# A nanobody against a DUF2283 protein

An aspartate in a surface loop of the target meets a tyrosine, a leucine and an arginine from the binder. Beside it lie more acidic residues and a set of strands bearing hydrophobic side chains. The target is a DUF2283 domain-containing protein from Alphaproteobacteria, possibly just one domain of it, and the binder is a nanobody.

Target: MTEFKVSYDQRADVLYVTTESNGPSLATEGDDGIVWRHLTSDGRLVGVTVLDFESYWKHHMTQLTDQLATRFHVPQQLAETALLRQAS

Starting nanobody: QVQLVESGGGLVQPGGSLRLSCAASGIIFSSGFAGWYRQAPGKQRELVARSSSSGSTLYADSVKGRFTISRDNDKSTVYLQMNSLKPEDTAVYYCNIFELDADTFGPNSSWGQGTQVTVSS

A model of the two together, with the target as the first chain:
Amino acid sequence: MTEFKVSYDQRADVLYVTTESNGPSLATEGDDGIVWRHLTSDGRLVGVTVLDFESYWKHHMTQLTDQLATRFHVPQQLAETALLRQAS
Amino acid sequence: QVQLVESGGGLVQPGGSLRLSCAASGIIFSSGFAGWYRQAPGKQRELVARSSSSGSTLYADSVKGRFTISRDNDKSTVYLQMNSLKPEDTAVYYCNIFELDADTFGPNSSWGQGTQVTVSS
């Protein structure tokens, strides 16, 4: 089961969501300040960076959780739980 | 290190225009998001406009139709053209750049000093 690590950079207003996988990665632009990160070694999705979390995405949490659940192939509630801890 | 220098602010009458510039150094400005933000006294910093490397733009509802973000990758500069200014636009304006092409996991974590925009009624 995918386990998310979530951290928030308050100065930049950026939320980082990663899996345990490490190594060089490539960034791909998603919608509205969402950045998907894939390992260069095998193309596997290993993280997402969310710009303007407090100023934008915190008010669009359903859309954000849907994207995470879809792209990482996890149940929606797992993605929602990971994100709600930061939104508190 | 990455440095961001905002300029172009000033005092302007309602209905006037200003063009803000953000000069970036210490990064390769060919990919990533660039954004303008503002912070009025007593308020939290808010997104005003964001531009992607592909040219897609996002604007806050309060500025749509009046503000235009643009970028010049050759000069590593981001612009904000502000037209039809209102007293509610009074704030310190900041830029930030979020590089996508690197082993780093984030945007520049330092904000510049910003540039003051004052719209006097």

Numbering runs sequentially along each chain, with no antibody scheme. All structures and outcomes here are model predictions, and experiments might show something different.

That aspartate is target D52, and its partners are the binder's Y37, L47 and R50. Among the binding loops, CDR1 and CDR2 meet target E29, while CDR3 lies across target Y16, V35, R37 and L51. Each step makes several swaps in the baseline, the best design so far.

## CDR2 and the acidic patch

Are S54R and G106R tolerated without loss of affinity? Yes, and predicted affinity even improves. Binder S54 only grazes target E29, whereas the arginine lies against it, hydrogen-bonds to its backbone and forms a salt bridge with target D31. In CDR3, R106 only brushes target Y16, as the glycine did. A positive charge beside acidic residues is the more obvious explanation, though neither swap is tested alone. Both enter the baseline.

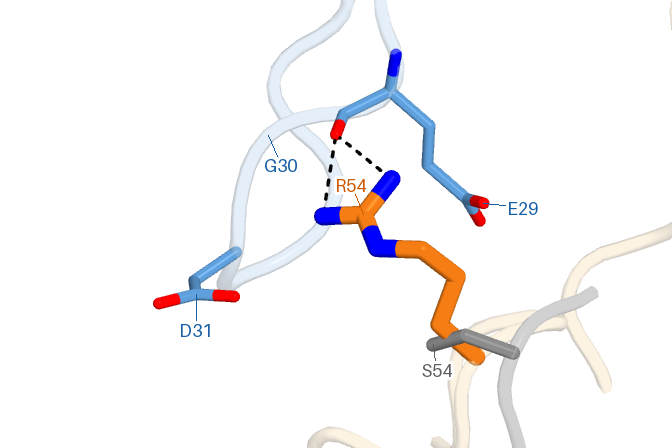
S54R beside target E29, G30 and D31, with the old side chain gray, the new one orange and target residues blue. Dashes in these pictures mark polar contacts in a single prediction; a bond that most other predictions lack is treated as absent in the text.

Are L58M and R106G harmful or helpful? Harmful, the prediction suggests, so the baseline stays. Methionine rests on target D32 and Y56 just as leucine does, and returning to glycine removes only a glancing touch on target Y16. These small contact changes do not explain the decline.

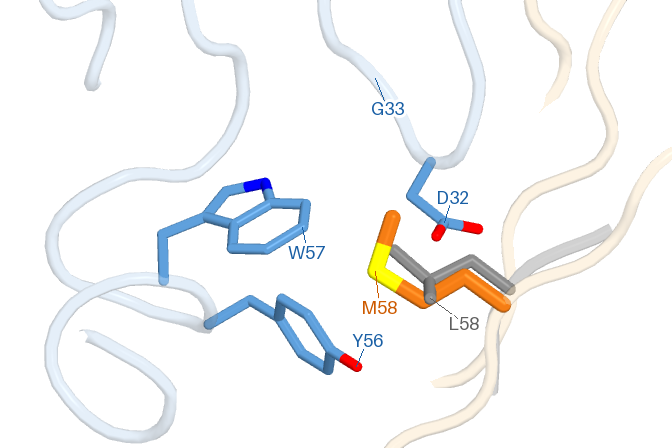
L58M near target D32, G33 and Y56.

How should R50Y with F98L compare with the baseline? Binding is predicted to be much impaired, and both are dropped. Binder R50 pairs with target D52 and hydrogen-bonds to the backbone of target D32, while F98 in CDR3 covers target L51. The variant has no reliable placement, so its contacts are unknown. Tyrosine cannot replace the positive charge, which makes position 50 a suspect.

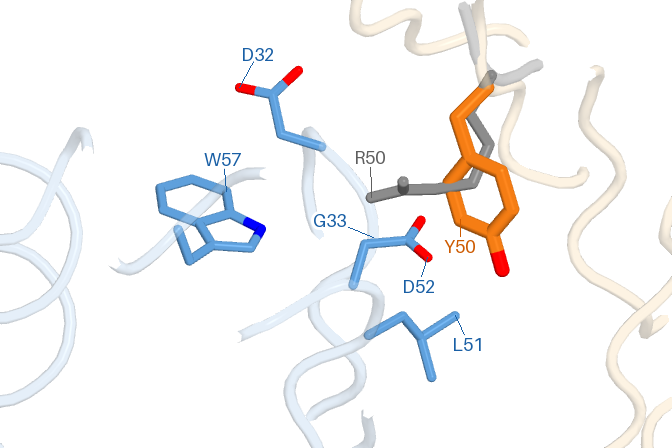
R50Y near target D32, L51 and D52.

Can the binder take S52K, S53Y, R54I and R106K without losing affinity? No, the predicted loss is large, and none is kept. No convincing complex emerges. Binder S53 and R54 normally hydrogen-bond to target E29, with S52 close by. Crowding this turn while removing the salt bridge to target D31 may outweigh any benefit from the lysine at 52.

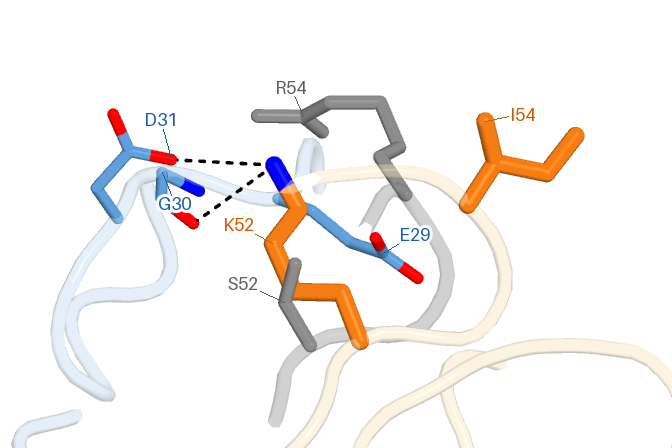
S52K and R54I beside target E29, G30 and D31.

Do R50Y and L58G hurt or help? They hurt badly in the model, and the baseline stands. Again the binder finds no dependable position. Besides giving up the charge facing target D52, it loses the leucine that covers target D32 and Y56, and glycine has no side chain to offer there.

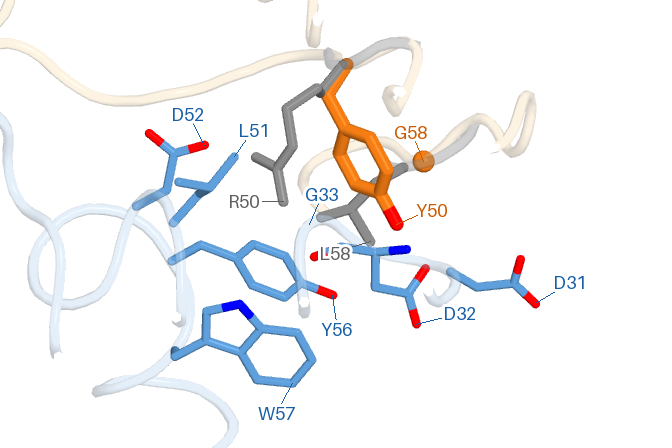
R50Y and L58G laid onto the earlier pose, near target D32, D52 and Y56.

What do we expect from R50Y together with S52R? Far weaker binding is predicted, so these go too. The new arginine replaces a serine at the edge of target E29 and preserves the loop's net charge, yet no trustworthy complex forms. With R50Y recurring among different partners, we can infer that the location of the charge matters.

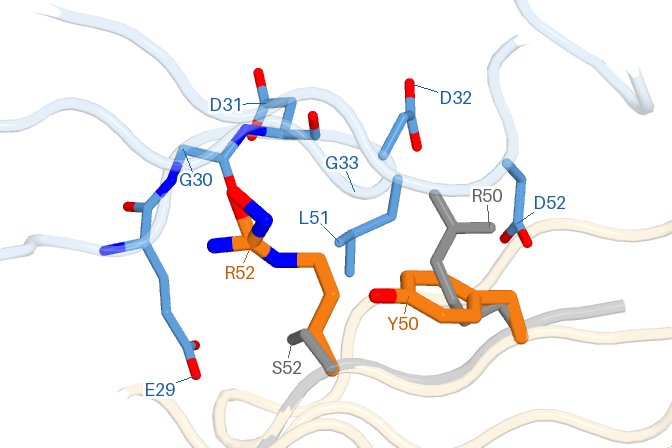
R50Y and S52R near target E29, D32 and D52.

Does affinity survive R54K and L58K? No, some is predicted to be lost, and neither is retained. Binder K58 keeps leucine's packing and adds a salt bridge to target D32. However, K54 hardly reaches target E29 and no longer pairs with target D31, and binder F105 leaves target A27. A new salt bridge evidently need not pay for contacts lost elsewhere.

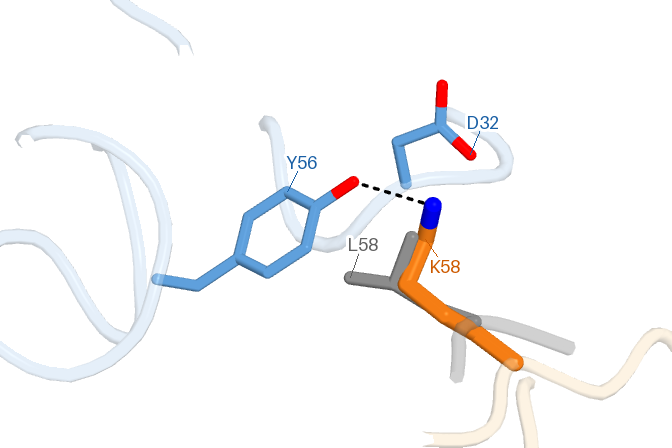
L58K beside target D32 and Y56.

## The hydrophobic strands and their rim

Are S53T and F98L for better or worse? For better, the model says, and both join the baseline. Threonine preserves the serine's hydrogen bonding to target E29. Binder L98 still covers target L51 and now reaches target V14, suggesting that a branched aliphatic side chain suits this patch. Framework Y37 also gains hydrogen bonds to target D13 and S55. Since F98L is acceptable here, its earlier setback points more firmly to R50Y.

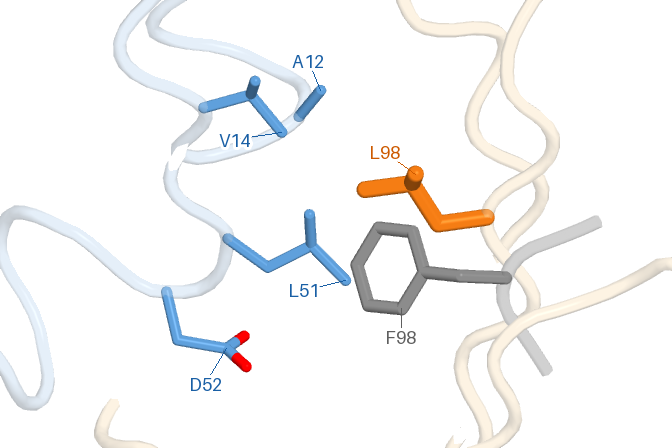
F98L among target A12, V14, L51 and D52.

Where do L58W and A102Q leave the binder? It is predicted to be ahead of the baseline, which takes up both. Leucine at this point rests only on target Y56. Tryptophan spreads over target G33, D52 and Y56 and hydrogen-bonds to that aspartate, a good use for a broad ring with an NH group. Binder S56 also engages target D31 and D32, although Y37 loses its recent gains. Position 102 makes no lasting contact either way, so W58 is the likelier contributor.

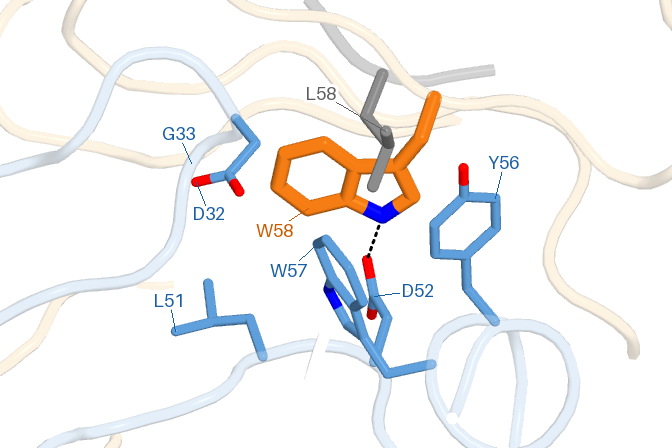
L58W near target G33, D52 and Y56.

Are W58L and P107A tolerated? Yes, with predicted affinity about unchanged, so the baseline is kept. Leucine retreats to target Y56 alone. In CDR3, alanine gives up proline's packing on target D9 and A12, keeps target V14 and makes a backbone hydrogen bond to target Y16, as binder F105 loses its own. Binder Y37 regains its bonds to target D13 and S55. Gains and losses may simply cancel.

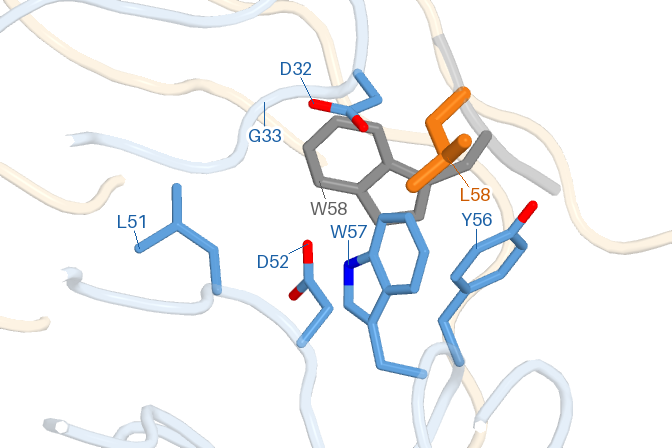
W58L near target G33, D52 and Y56.

## The small polar residues of CDR2 and their surroundings

Would S52G and S56D do harm or good? Considerable harm, by prediction, and both are discarded. Glycine lacks the hydroxyl that binder S52 now offers target E29. The aspartate replaces a hydrogen bond to the backbone of target D31 with a negative charge close to that residue's own. Binder R54 loses its salt bridge there too, consistent with repulsion unsettling the loop.

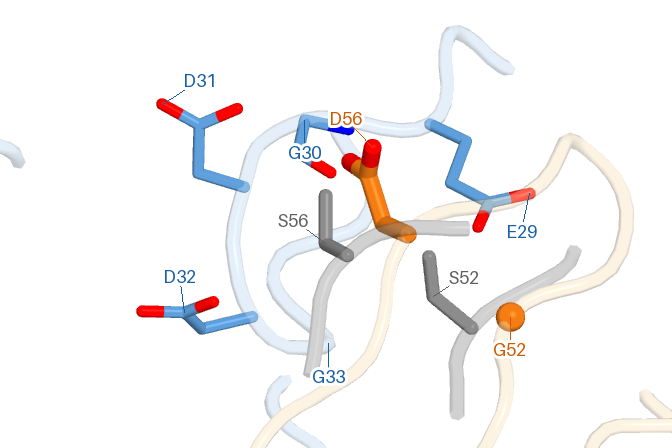
S56D and S52G beside target E29, D31 and D32.

How are R50L, S52D, Y59F and F105E expected to fare? Far worse than the baseline, which remains. The model cannot settle on a complex. The swaps remove the partner of target D52, put an acid where serine bonds to target E29, and replace the ring lying on target A27 and R37. Binder Y59 scarcely touches target Y56. With so many plausible causes, no single swap can take the blame.

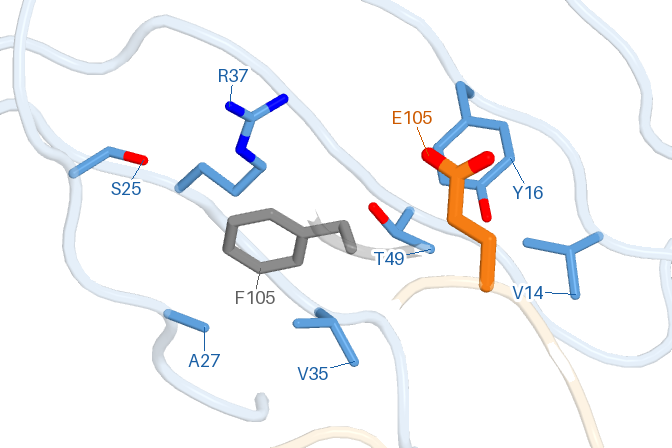
F105E laid onto the earlier pose, near target Y16, A27 and R37.

Can S56A and L100M be made at no cost in affinity? No, predicted affinity falls, and we leave them behind. Alanine still touches target D32 but cannot hydrogen-bond to the backbone of target D31. Methionine keeps target V35 and T49 while losing target L51. Either loss could matter, and extra CDR3 packing on target Y16 apparently does not compensate.

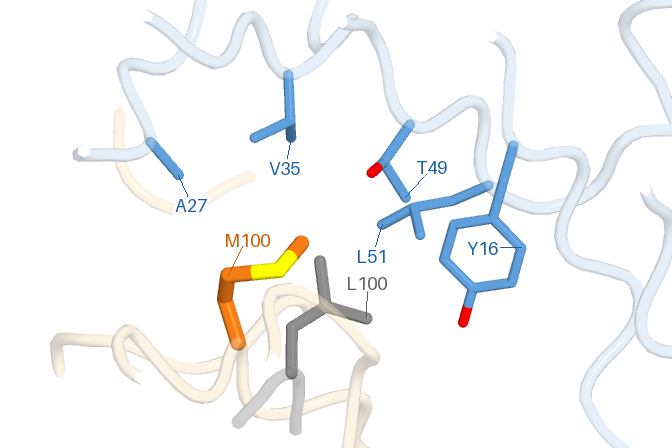
L100M near target V35, T49 and L51.

## CDR3 along the strands

Are T53S, W58K, D101G and F105Y damaging or useful? Very damaging, as modelled, and none is carried forward. The binder shifts on the target. Y105 leaves target Y16, A27 and R37 and bonds to the backbone of target G23, while G101 makes only faint contact. K58 pairs with target D52 but lacks tryptophan's packing, and S53 loses the backbone bond to target E29. The shift makes individual effects hard to separate.

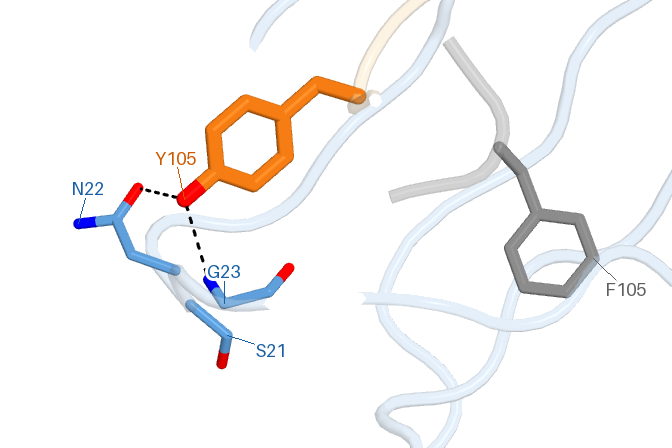
F105Y near target S21, N22 and G23, with the old binder laid onto the new pose.

What is the outlook for Y59F, L100I, F105G and P107A? The model predicts stronger binding, and all become part of the baseline. Binder F59 remains peripheral, and I100 keeps only target V35. G105 gives up the ring's packing but bonds through its backbone to target T49, while A107 does so to target Y16. In this design, the backbone of binder residues 102 to 104 also bonds to target A27, S25 and R37. Smaller side chains may let CDR3 settle closer, though no swap is isolated.

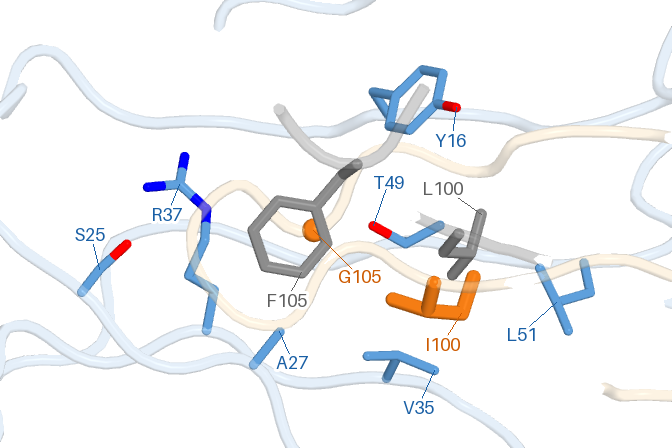
F105G and L100I near target Y16, V35, R37 and T49.

Does the binder tolerate R54E, W58L, T104N and G105F? No, affinity is predicted to drop, so the baseline holds. E54 loses the salt bridge to target D31 and sets a like charge beside target E29, while L58 cannot hydrogen-bond to target D52. F105 packs on target S25, A27 and R37 and keeps the bond to target T49, but the backbone bonds from binder 102 to 104 disappear. Both repulsion and a displaced CDR3 could contribute.

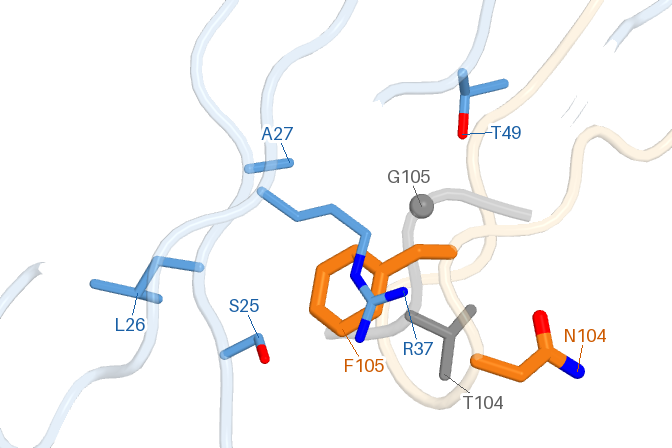
G105F and T104N near target S25, A27, R37 and T49.

## Charges across the interface

Do R50A, S52D, R54V and W58Y weaken or strengthen binding? The prediction is severe weakening, and they are set aside. No credible placement is found. The salt bridges to target D52 and D31 are both removed, an acid replaces the serine facing target E29, and a smaller ring replaces the tryptophan. CDR2 has probably lost its electrostatic match to the site.

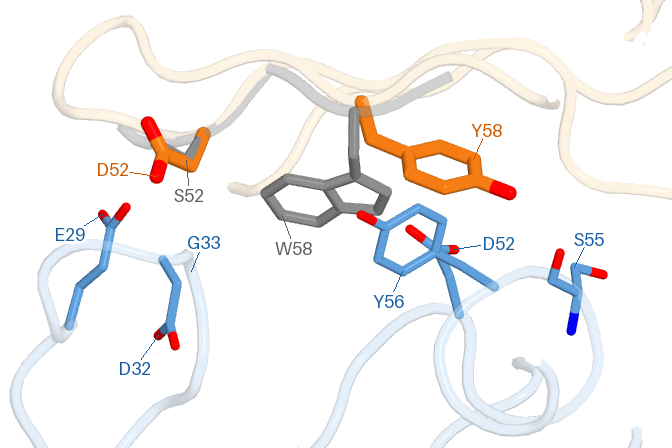
W58Y and S52D laid onto the earlier pose, near target E29, D52 and Y56.

How do F33L, R54N, Q102R and D103N measure up? Binding is expected to be comparable, and the baseline is unchanged. In CDR1, leucine keeps target E29 and L51 but loses target V35. N54 only skims target E29 and G30. Binder 102 and 103 retain their backbone bonds to target A27 and S25, and R102 adds packing on target L26. So R54 is dispensable in this combination, perhaps because the CDR3 swaps compensate.

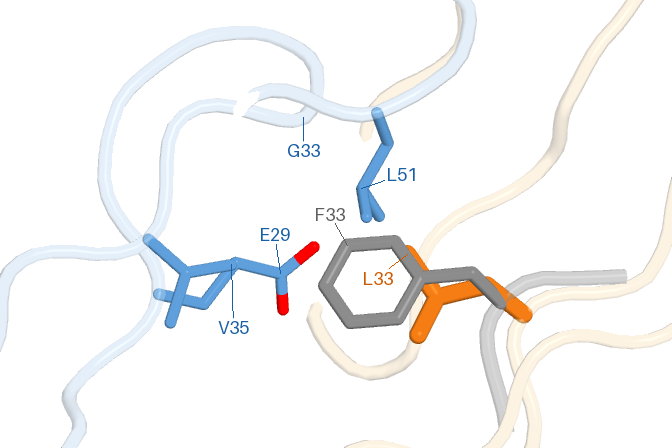
F33L near target E29, V35 and L51.

Is affinity preserved with R50E and D103E? No, the model predicts a large loss, and neither is adopted. The binder moves, E50 has no stable partner, and E103 loses the backbone bond to target S25. Framework contacts with target D13, S55 and Y56 go as well. Reversing the charge opposite target D52 is the most plausible cause.

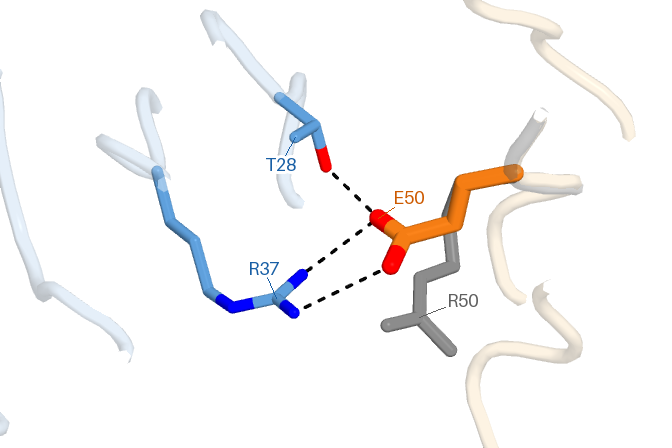
R50E near target T28 and R37, with the old binder laid onto the new pose.

## What the target asks of a binder

The best design carries S53T, S54R, L58W, Y59F, F98L, L100I, A102Q, F105G, G106R and P107A. It is predicted to bind far better than the start, with a confidently modelled interface.

Final nanobody: QVQLVESGGGLVQPGGSLRLSCAASGIIFSSGFAGWYRQAPGKQRELVARSSTRGSTWFADSVKGRFTISRDNDKSTVYLQMNSLKPEDTAVYYCNILEIDQDTGRANSSWGQGTQVTVSS

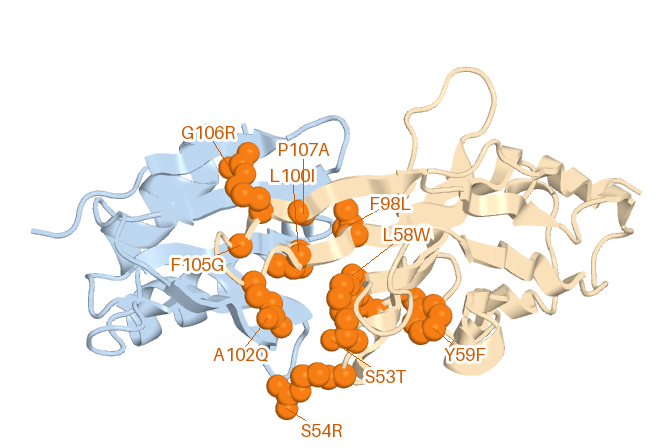
The final complex, with the target pale blue, the binder pale orange and side chains that differ from the start as orange spheres.

The predictions favor, above all, arginine at binder 50 opposite target D52. Every variant lacking it fares far worse, although each carries other swaps. Around that pair, framework Y37 and L47 meet target D52 and its neighbors, and tryptophan at 58 offers both packing and a hydrogen bond.

Along target E29 to D32, they favor small hydroxyl side chains at binder 52, 53 and 56. Arginine suits 54, though asparagine is accepted in one combination. On target V14, V35 and L51, they favor hydrophobic cover from binder F33, L98 and I100. The rest of CDR3 works largely through its backbone, with small residues at 105 and 107 and R106 resting on target Y16.

The predictions argue against acidic residues at binder 50, 52, 54 or 56, against crowding the CDR2 turn, and against counting on a lysine elsewhere to replace a well-placed arginine.